Tuning a minibinder against a DUF4279 protein

The starting design is a 92-residue, four-helix minibinder that sits against the strands and neighbouring loops of its target, a DUF4279 domain-containing protein from Myxococcia. Every structure and binding outcome here is computed, and none was measured.

Target: MAAIARVRASLRVFGDSLEPEEVSALLGRDPTRCHRKGDPRRSDGSGKTRAVEPTGAWILDSWLPEKAEIEEHAEALLAAVSNDSDEWASLTARFSASILCSAFLDQYNEGFELSPRLAQSLADRGLVIAFDVYSGDPEA

Starting design: MKSFRELYEELYAMLVSGEIDEEEIDDIVDEMQEQLDEILDELEGRDKRFLILLIHRLFEMVDEGDFEDERDRQEFIHKLSQLFRFVERQEQ

Computed backbone of the complex, before any changes:
């Protein structure tokens, strides 16, 4: 199967009651970025009221090159965190957890596969895999 | 109070023109978020999860992006349009 030209991936956990330190403890890994519901999204010097984060988030970005395949990104993210089924059940009972894959095509159409092993790993953890696919011109 | 469509159209026009006023973008995005929060409160299941991902991704682009850069603007325009279409489907 031909590889998609560019892939970005992240493990994302969202929830109104999310405490990033708790998620880090459950997963055994610090996130790339995180926030609590109500944290300011950013500040500026305008004096105007700024929007706040509508829910809490814990996000771990894949560190693999964009040329890596979707499955490689997903497997790397899963390998970087706990595989304990009780911890995952606890997490997904309270929070929305997913792997988000952004795929940037350099052809009219491209295909990809998810192996039965990856599918089972996602299902065991209650993880959604979401795809955000762009018809673009990725840098070679 | 402007409708979500009006907010979308204003932001879209600014992004396409390239005449960027980041303070105005922030104001429009803040108003959009207020309406999106109301929609989120009414959603459940898959639609709620999808909207959370969309909103968070859009806000990452606002915070991290360079609106003077054409590639960043185009990526933002496409994501914004995706969000608008999602919101319109909820209002049918």

The binder's third helix lies across target Phe14 and reaches target Arg12 and Arg33. Its second helix offers aspartates to a basic loop, and its fourth meets target Asp132 and Tyr134. Each round makes substitutions in the current lead, the best binder so far.

Round 1. Binder Glu60 forms salt bridges with target Arg12 and Arg33. Imagine a version differing only by E60L: how would its affinity compare?

Result: Far lower predicted affinity, so the starting design stays. No reliable pose emerges, probably because leucine leaves those arginines without a negative partner.

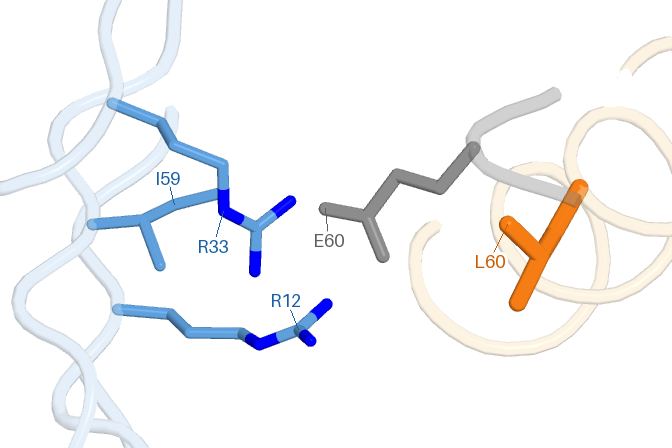
E60L beside target Arg12, Arg33 and Ile59, with the old side chain gray, the new one orange and target residues blue. Dashes in these pictures mark polar contacts in a single prediction; the text goes by what most predictions agree on, which may be fewer bonds.

Round 2. Binder Asp30 pairs with target Arg41 and rests against target Ala51. Is D30V predicted to improve on the current lead?

Result: No, roughly equal, and it is set aside. Valine lies against target Arg50 and Ala51, while binder Arg71 gains a salt bridge to target Asp137. These contacts may offset the lost charge pair.

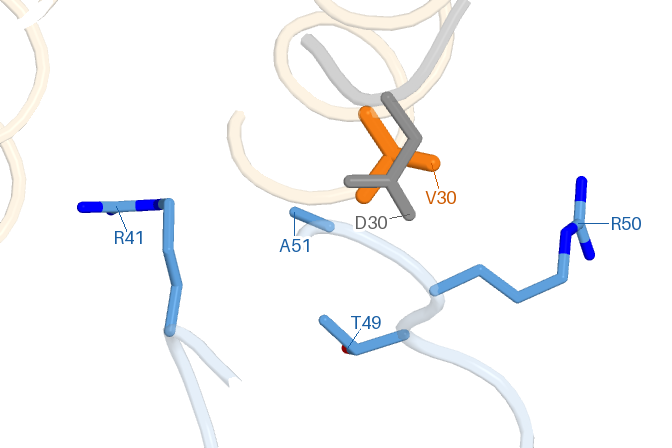
D30V with target Arg41, Arg50 and Ala51.

Round 3. Binder Gln33 hydrogen-bonds to target Arg41 and the backbone of target Val52, while binder Leu53 leans on target Phe14. Does Q33D+L53Q gain or lose affinity?

Result: It loses a great deal of predicted affinity and is dropped. The variant cannot be placed with confidence. Lost hydrogen bonds or poorer nonpolar packing could be responsible, but this round cannot separate them.

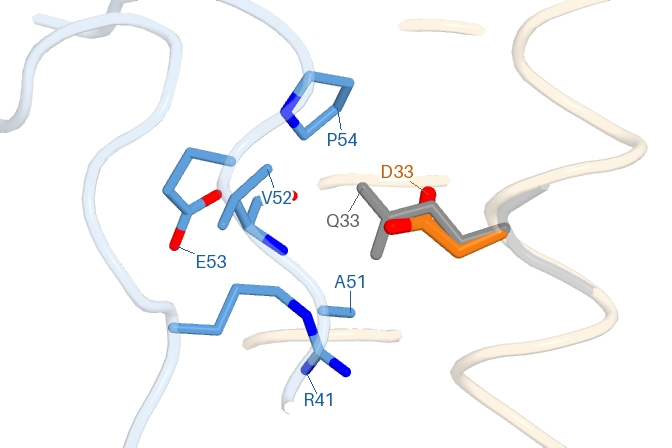
Q33D, laid onto the earlier design's pose, near target Arg41 and Val52.

Round 4. Binder His56 hydrogen-bonds to target Arg12 and nestles among target Phe14, His35 and Ile59. Binder Lys79 bonds with target Asp132 and Tyr134, and binder Asp30 and Glu60 hold their arginine partners. How would you rate D30E+H56L+E60Q+K79R?

Result: Very harmful to predicted binding, with no dependable pose, so it is discarded. Removing the charge at position 60 again is a plausible cause, though the other substitutions may contribute.

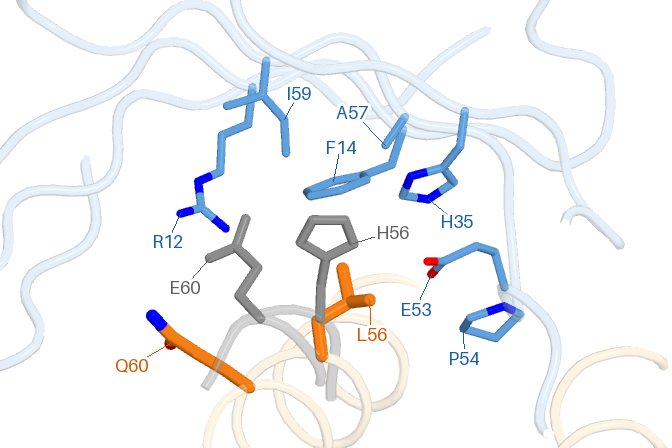
H56L+E60Q with target Arg12, Phe14, His35 and Ile59.

Round 5. Binder Phe59 lies against target Arg41, and binder Met61 grazes target Tyr134. Picture the current lead with F59M+M61I: how would affinity compare?

Result: Comparable predicted affinity, so the lead stands. Met59 keeps the contact with target Arg41, Ile61 has no lasting partner, and binder Asp30 gains a salt bridge to target Arg50. An aromatic ring seems dispensable at position 59.

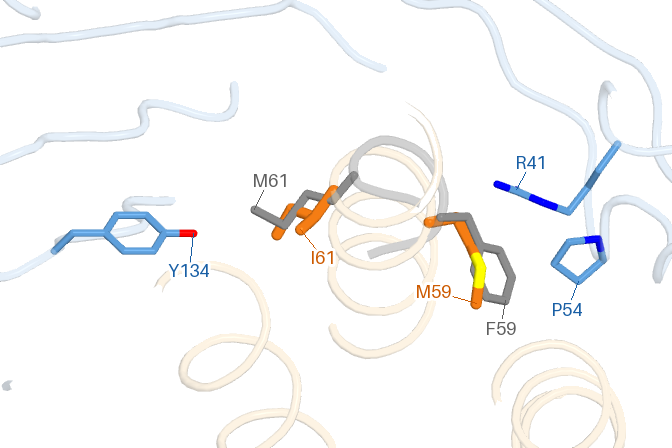
F59M+M61I with target Arg41, Pro54 and Tyr134.

Round 6. Binder Asp26 forms a salt bridge with target Arg42, while binder Glu75 only brushes target Arg8 and Phe104. Is D26L+E75D an improvement?

Result: Yes, a predicted improvement, and it becomes the current lead. Leu26 rests along target Arg42, and Asp75 meets target Tyr134, as does binder Met61. New salt bridges join binder Asp30 to target Arg42 and binder Arg57 to target Asp132. Binder Arg57 also escapes the nearby positive charge of target Arg12, so better charge pairing may explain the joint gain.

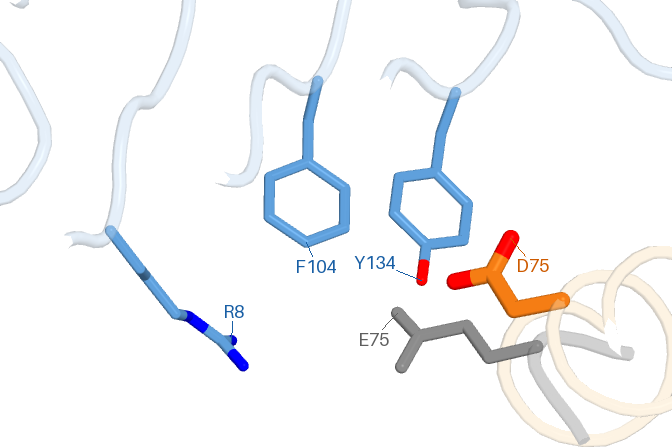
E75D with target Arg8, Phe104 and Tyr134.

Round 7. Binder Met61 now sits against target Tyr134. Does M61Y gain or lose affinity?

Result: It loses heavily in predicted affinity, and methionine stays. No convincing pose is found. Since isoleucine was tolerated in an earlier pair, the trouble may be tyrosine's bulky, rigid ring.

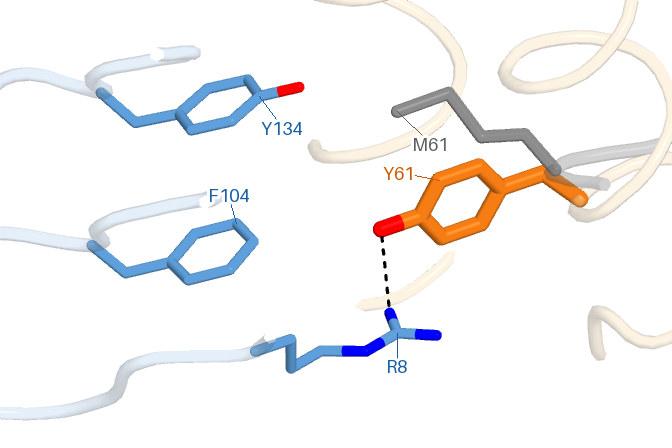
M61Y with target Arg8, Phe104 and Tyr134.

Round 8. Binder Arg49, in the third helix, touches target Val128. How would you rate R49D?

Result: Beneficial to predicted binding, and it is carried forward. Asp49 hydrogen-bonds to target Ser96, and binder Leu53 gains contact with target Leu100. A short hydrogen-bond acceptor may let the helix settle better on the strands.

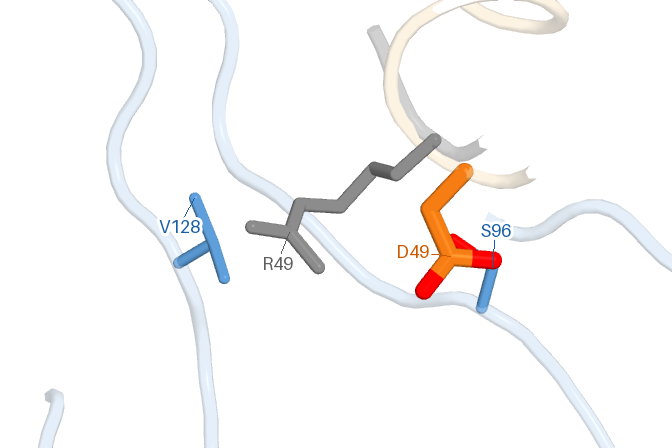
R49D with target Ser96 and Val128.

Round 9. Binder Lys79 makes a salt bridge with target Asp132. Suppose only K79V changes: how would affinity compare?

Result: Lower predicted affinity, so lysine stays. Valine merely skims target Tyr134. Binder Arg57 and His78 pick up contacts with target Leu100 and Tyr134 respectively, apparently too little to replace lysine's reach and charge.

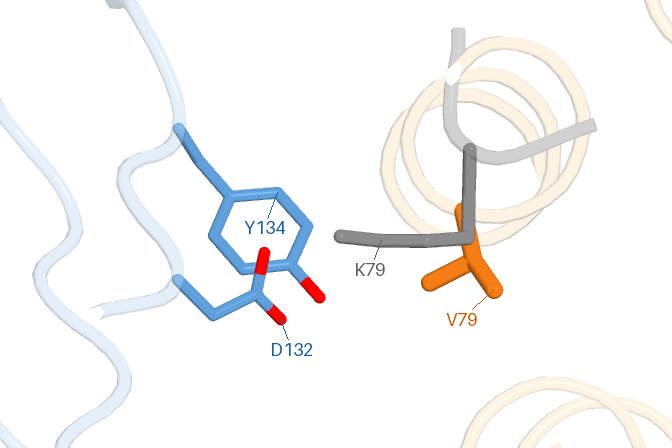
K79V with target Asp132 and Tyr134.

Round 10. Binder Tyr12 has no stable target contact. In the third helix, Leu53 touches target Leu100, Arg57 pairs with target Asp132, and Phe59 lies on target Arg41. Does Y12K+L53Q+R57L+F59W improve on the current lead?

Result: Yes, a predicted improvement, and all four are kept. Gln53 contacts target Phe14 and Leu100 and hydrogen-bonds to target Ser98. Leu57 also meets target Leu100, Trp59 spans target Arg41 and Ala51, and Lys12 stays free. Broader packing may outweigh the salt bridges lost here and on the second helix, though no single substitution can claim the credit. L53Q, part of the losing pair in round 3, is evidently acceptable in this company.

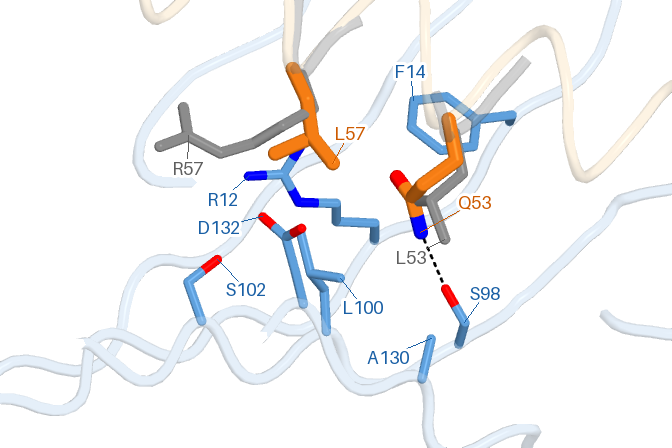
L53Q+R57L with target Phe14, Ser98, Leu100 and Asp132.

Round 11. Binder Leu40 rests on target Pro54, and binder Asp75 on target Tyr134. Does L40K+D75L gain or lose affinity?

Result: It loses predicted affinity and is dropped. Lys40 bonds with target Asp16 and the backbone of target Pro54 but approaches target Lys37, while Leu75 touches target Phe104 and Tyr134. Repulsion between the lysines may contribute, as may binder Asp30 losing its hydrogen bonds to target Thr49 and Arg50.

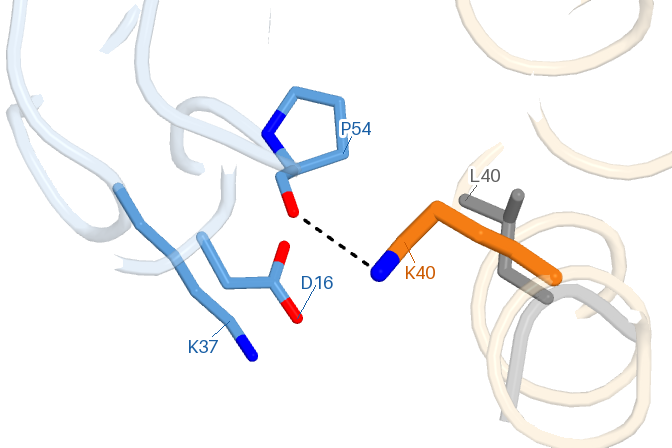
L40K with target Asp16, Lys37 and Pro54.

Round 12. Binder Glu64 forms a salt bridge with target Arg8. How would you rate E64K?

Result: Harmful to predicted binding, so glutamate remains. Lys64 finds no steady partner, and although binder Lys79 gains a hydrogen bond to target Tyr134, reversing the charge beside an arginine probably costs more.

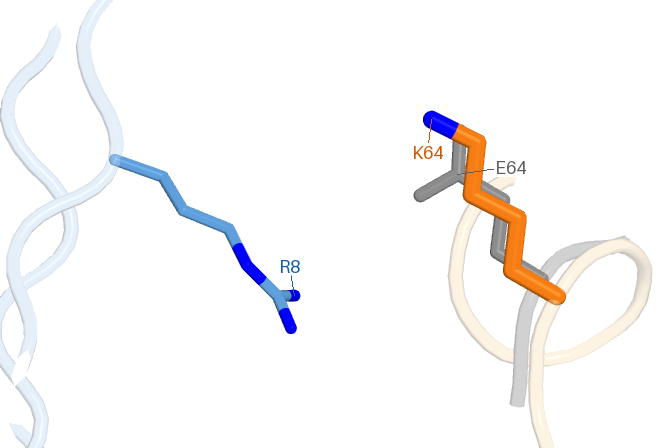
E64K with target Arg8.

Round 13. Neither Met1 nor His78 of the binder touches the target consistently. Imagine M1H+H78Y: how would affinity compare?

Result: Predicted affinity is roughly unchanged, and the lead stands. Tyr78 reaches target Tyr134 while His1 remains unengaged, so the added aromatic contact seems to be worth little.

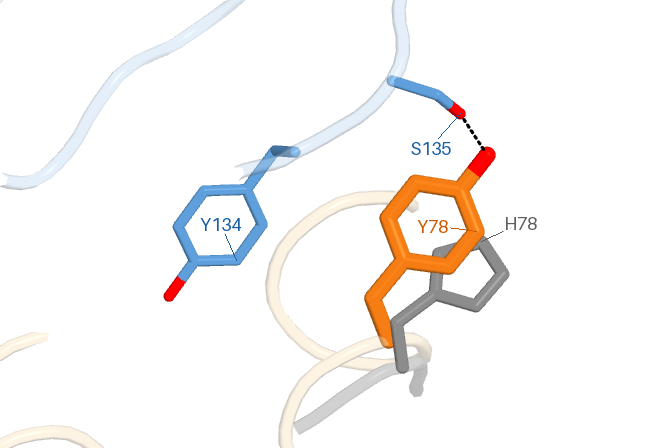
H78Y with target Tyr134 and Ser135.

Round 14. Binder Ile77, like its neighbour His78, lacks a regular target partner. Is I77L+H78Y an improvement?

Result: No, a predicted step backward, and it is not kept. Neither new side chain engages the target, and binder Asp30 loses its hold on target Thr49 and Arg50. Contacts at the substituted positions do not explain the decline.

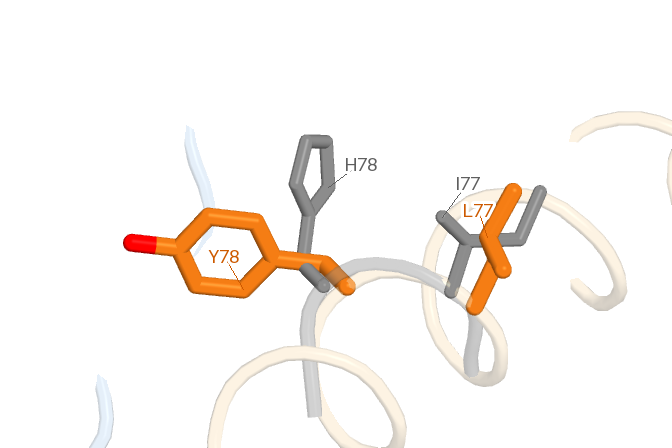
I77L+H78Y, with no target residue close enough to draw.

Round 15. Binder Ser81 makes no lasting target contact, and binder Gln82 just brushes target Asp132. Does S81N+Q82S gain or lose affinity?

Result: It gains predicted affinity and becomes the current lead. Asn81 hydrogen-bonds to the backbone of target Pro138, while Ser82 grazes target Tyr134. Binder Lys12 now bonds to that same backbone and joins binder Val16 against target Glu139. Engaging the target's C-terminal tail probably outweighs losses elsewhere, including the bond from binder Asp49 to target Ser96.

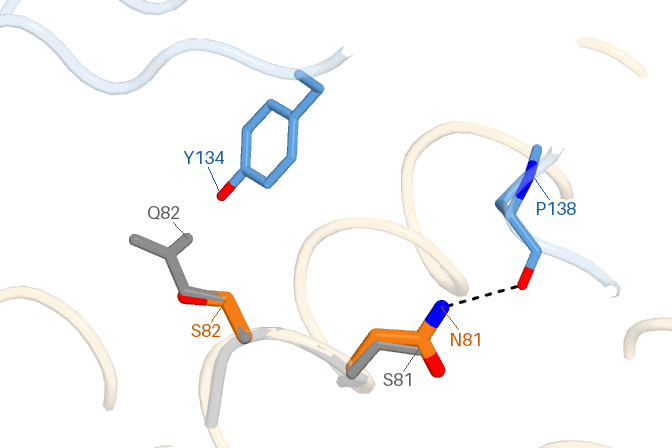
S81N+Q82S with target Tyr134 and Pro138, the old binder laid onto the new pose.

Round 16. Binder Glu64 now pairs with target Arg33 but lies near the negative target Asp61. Binder His78 sits among target Phe104, Tyr134 and Pro138. How would you rate E64Q+H78Y?

Result: Neutral for predicted binding, so neither is adopted. Gln64 only skims its two neighbours, while Tyr78 keeps histidine's contacts and hydrogen-bonds to the backbone of target Gly136. At position 64, losing an attraction and a repulsion together may balance out.

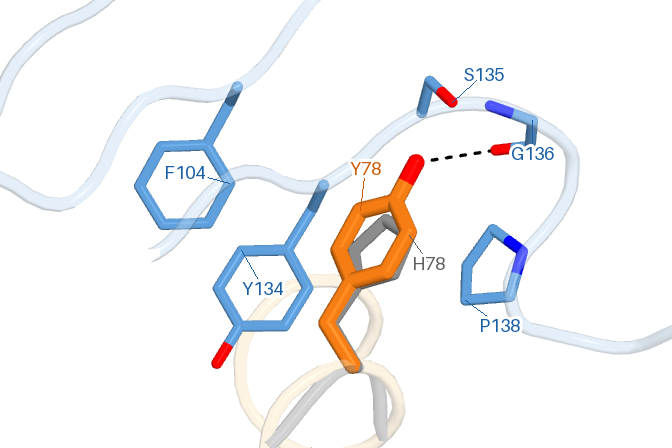
H78Y with target Phe104, Tyr134, Gly136 and Pro138.

Round 17. Binder His78 still lies against target Phe104, Tyr134 and Pro138. With H78Y alone, how would affinity compare?

Result: Comparable predicted affinity, and histidine stays. Tyrosine again bonds to the backbone of target Gly136, and binder Lys12 to that of target Ala140. Such bonds may do little more than replace ones made with water.

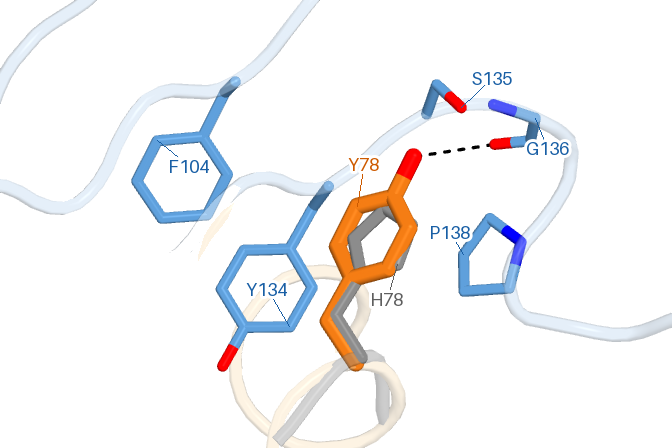
H78Y beside target Phe104, Tyr134, Ser135, Gly136 and Pro138.

Round 18. Binder Asp75 now forms salt bridges with target Arg6 and Arg8 and touches target Phe104, while binder Ile77 rests on target Pro138. Is D75E+I77T an improvement?

Result: No, a large predicted step backward, and it is rejected. Glu75 keeps target Arg8 and Phe104 but loses target Arg6. Thr77 leaves the tail, as do binder Lys12 and Val16. The lost salt bridge and the released tail could both matter.

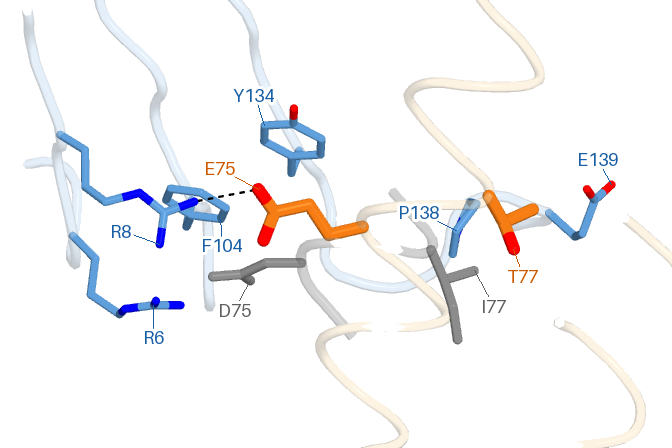
D75E+I77T with target Arg6, Arg8, Phe104, Pro138 and Glu139.

The best design overall comes from round 15 and is predicted to bind far better than the start. It carries Y12K+D26L+R49D+L53Q+R57L+F59W+E75D+S81N+Q82S.

Final design: MKSFRELYEELKAMLVSGEIDEEEILDIVDEMQEQLDEILDELEGRDKDFLIQLIHLLWEMVDEGDFEDERDRQDFIHKLNSLFRFVERQEQ

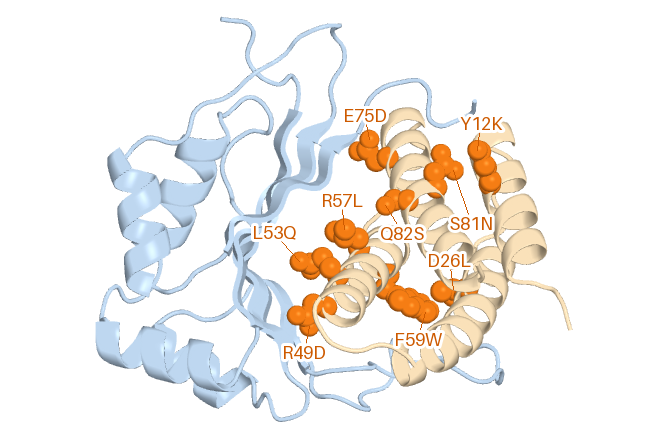
The final complex, with the target pale blue, the binder pale orange and side chains that differ from the start as orange spheres.

Against this target, the predictions favor acidic side chains facing its many arginines. Binder Glu60 meets target Arg12 and Arg33, binder Asp63 meets target Arg41 and Arg42, and binder Asp75 meets target Arg6 and Arg8. Alongside these charges they favor close packing by the third helix, with binder Ile52, Gln53, His56 and Leu57 covering target Phe14 and Leu100, and a large nonpolar residue at position 59 against target Arg41. Aspartate is preferred to arginine at binder position 49.

They also favor a hold on the target's tail, supplied by the binder's polar Lys12 and Asn81, nonpolar Val16 and Ile77, and either histidine or tyrosine at 78. Several of these residues arrived in groups or were never varied, so their individual worth is uncertain.

The predictions argue against leucine at binder position 60, tyrosine at 61, lysine at 64 and valine at 79, and against combinations that release the tail. An extra contact does not by itself raise predicted affinity, so weigh each new interaction against whatever it displaces.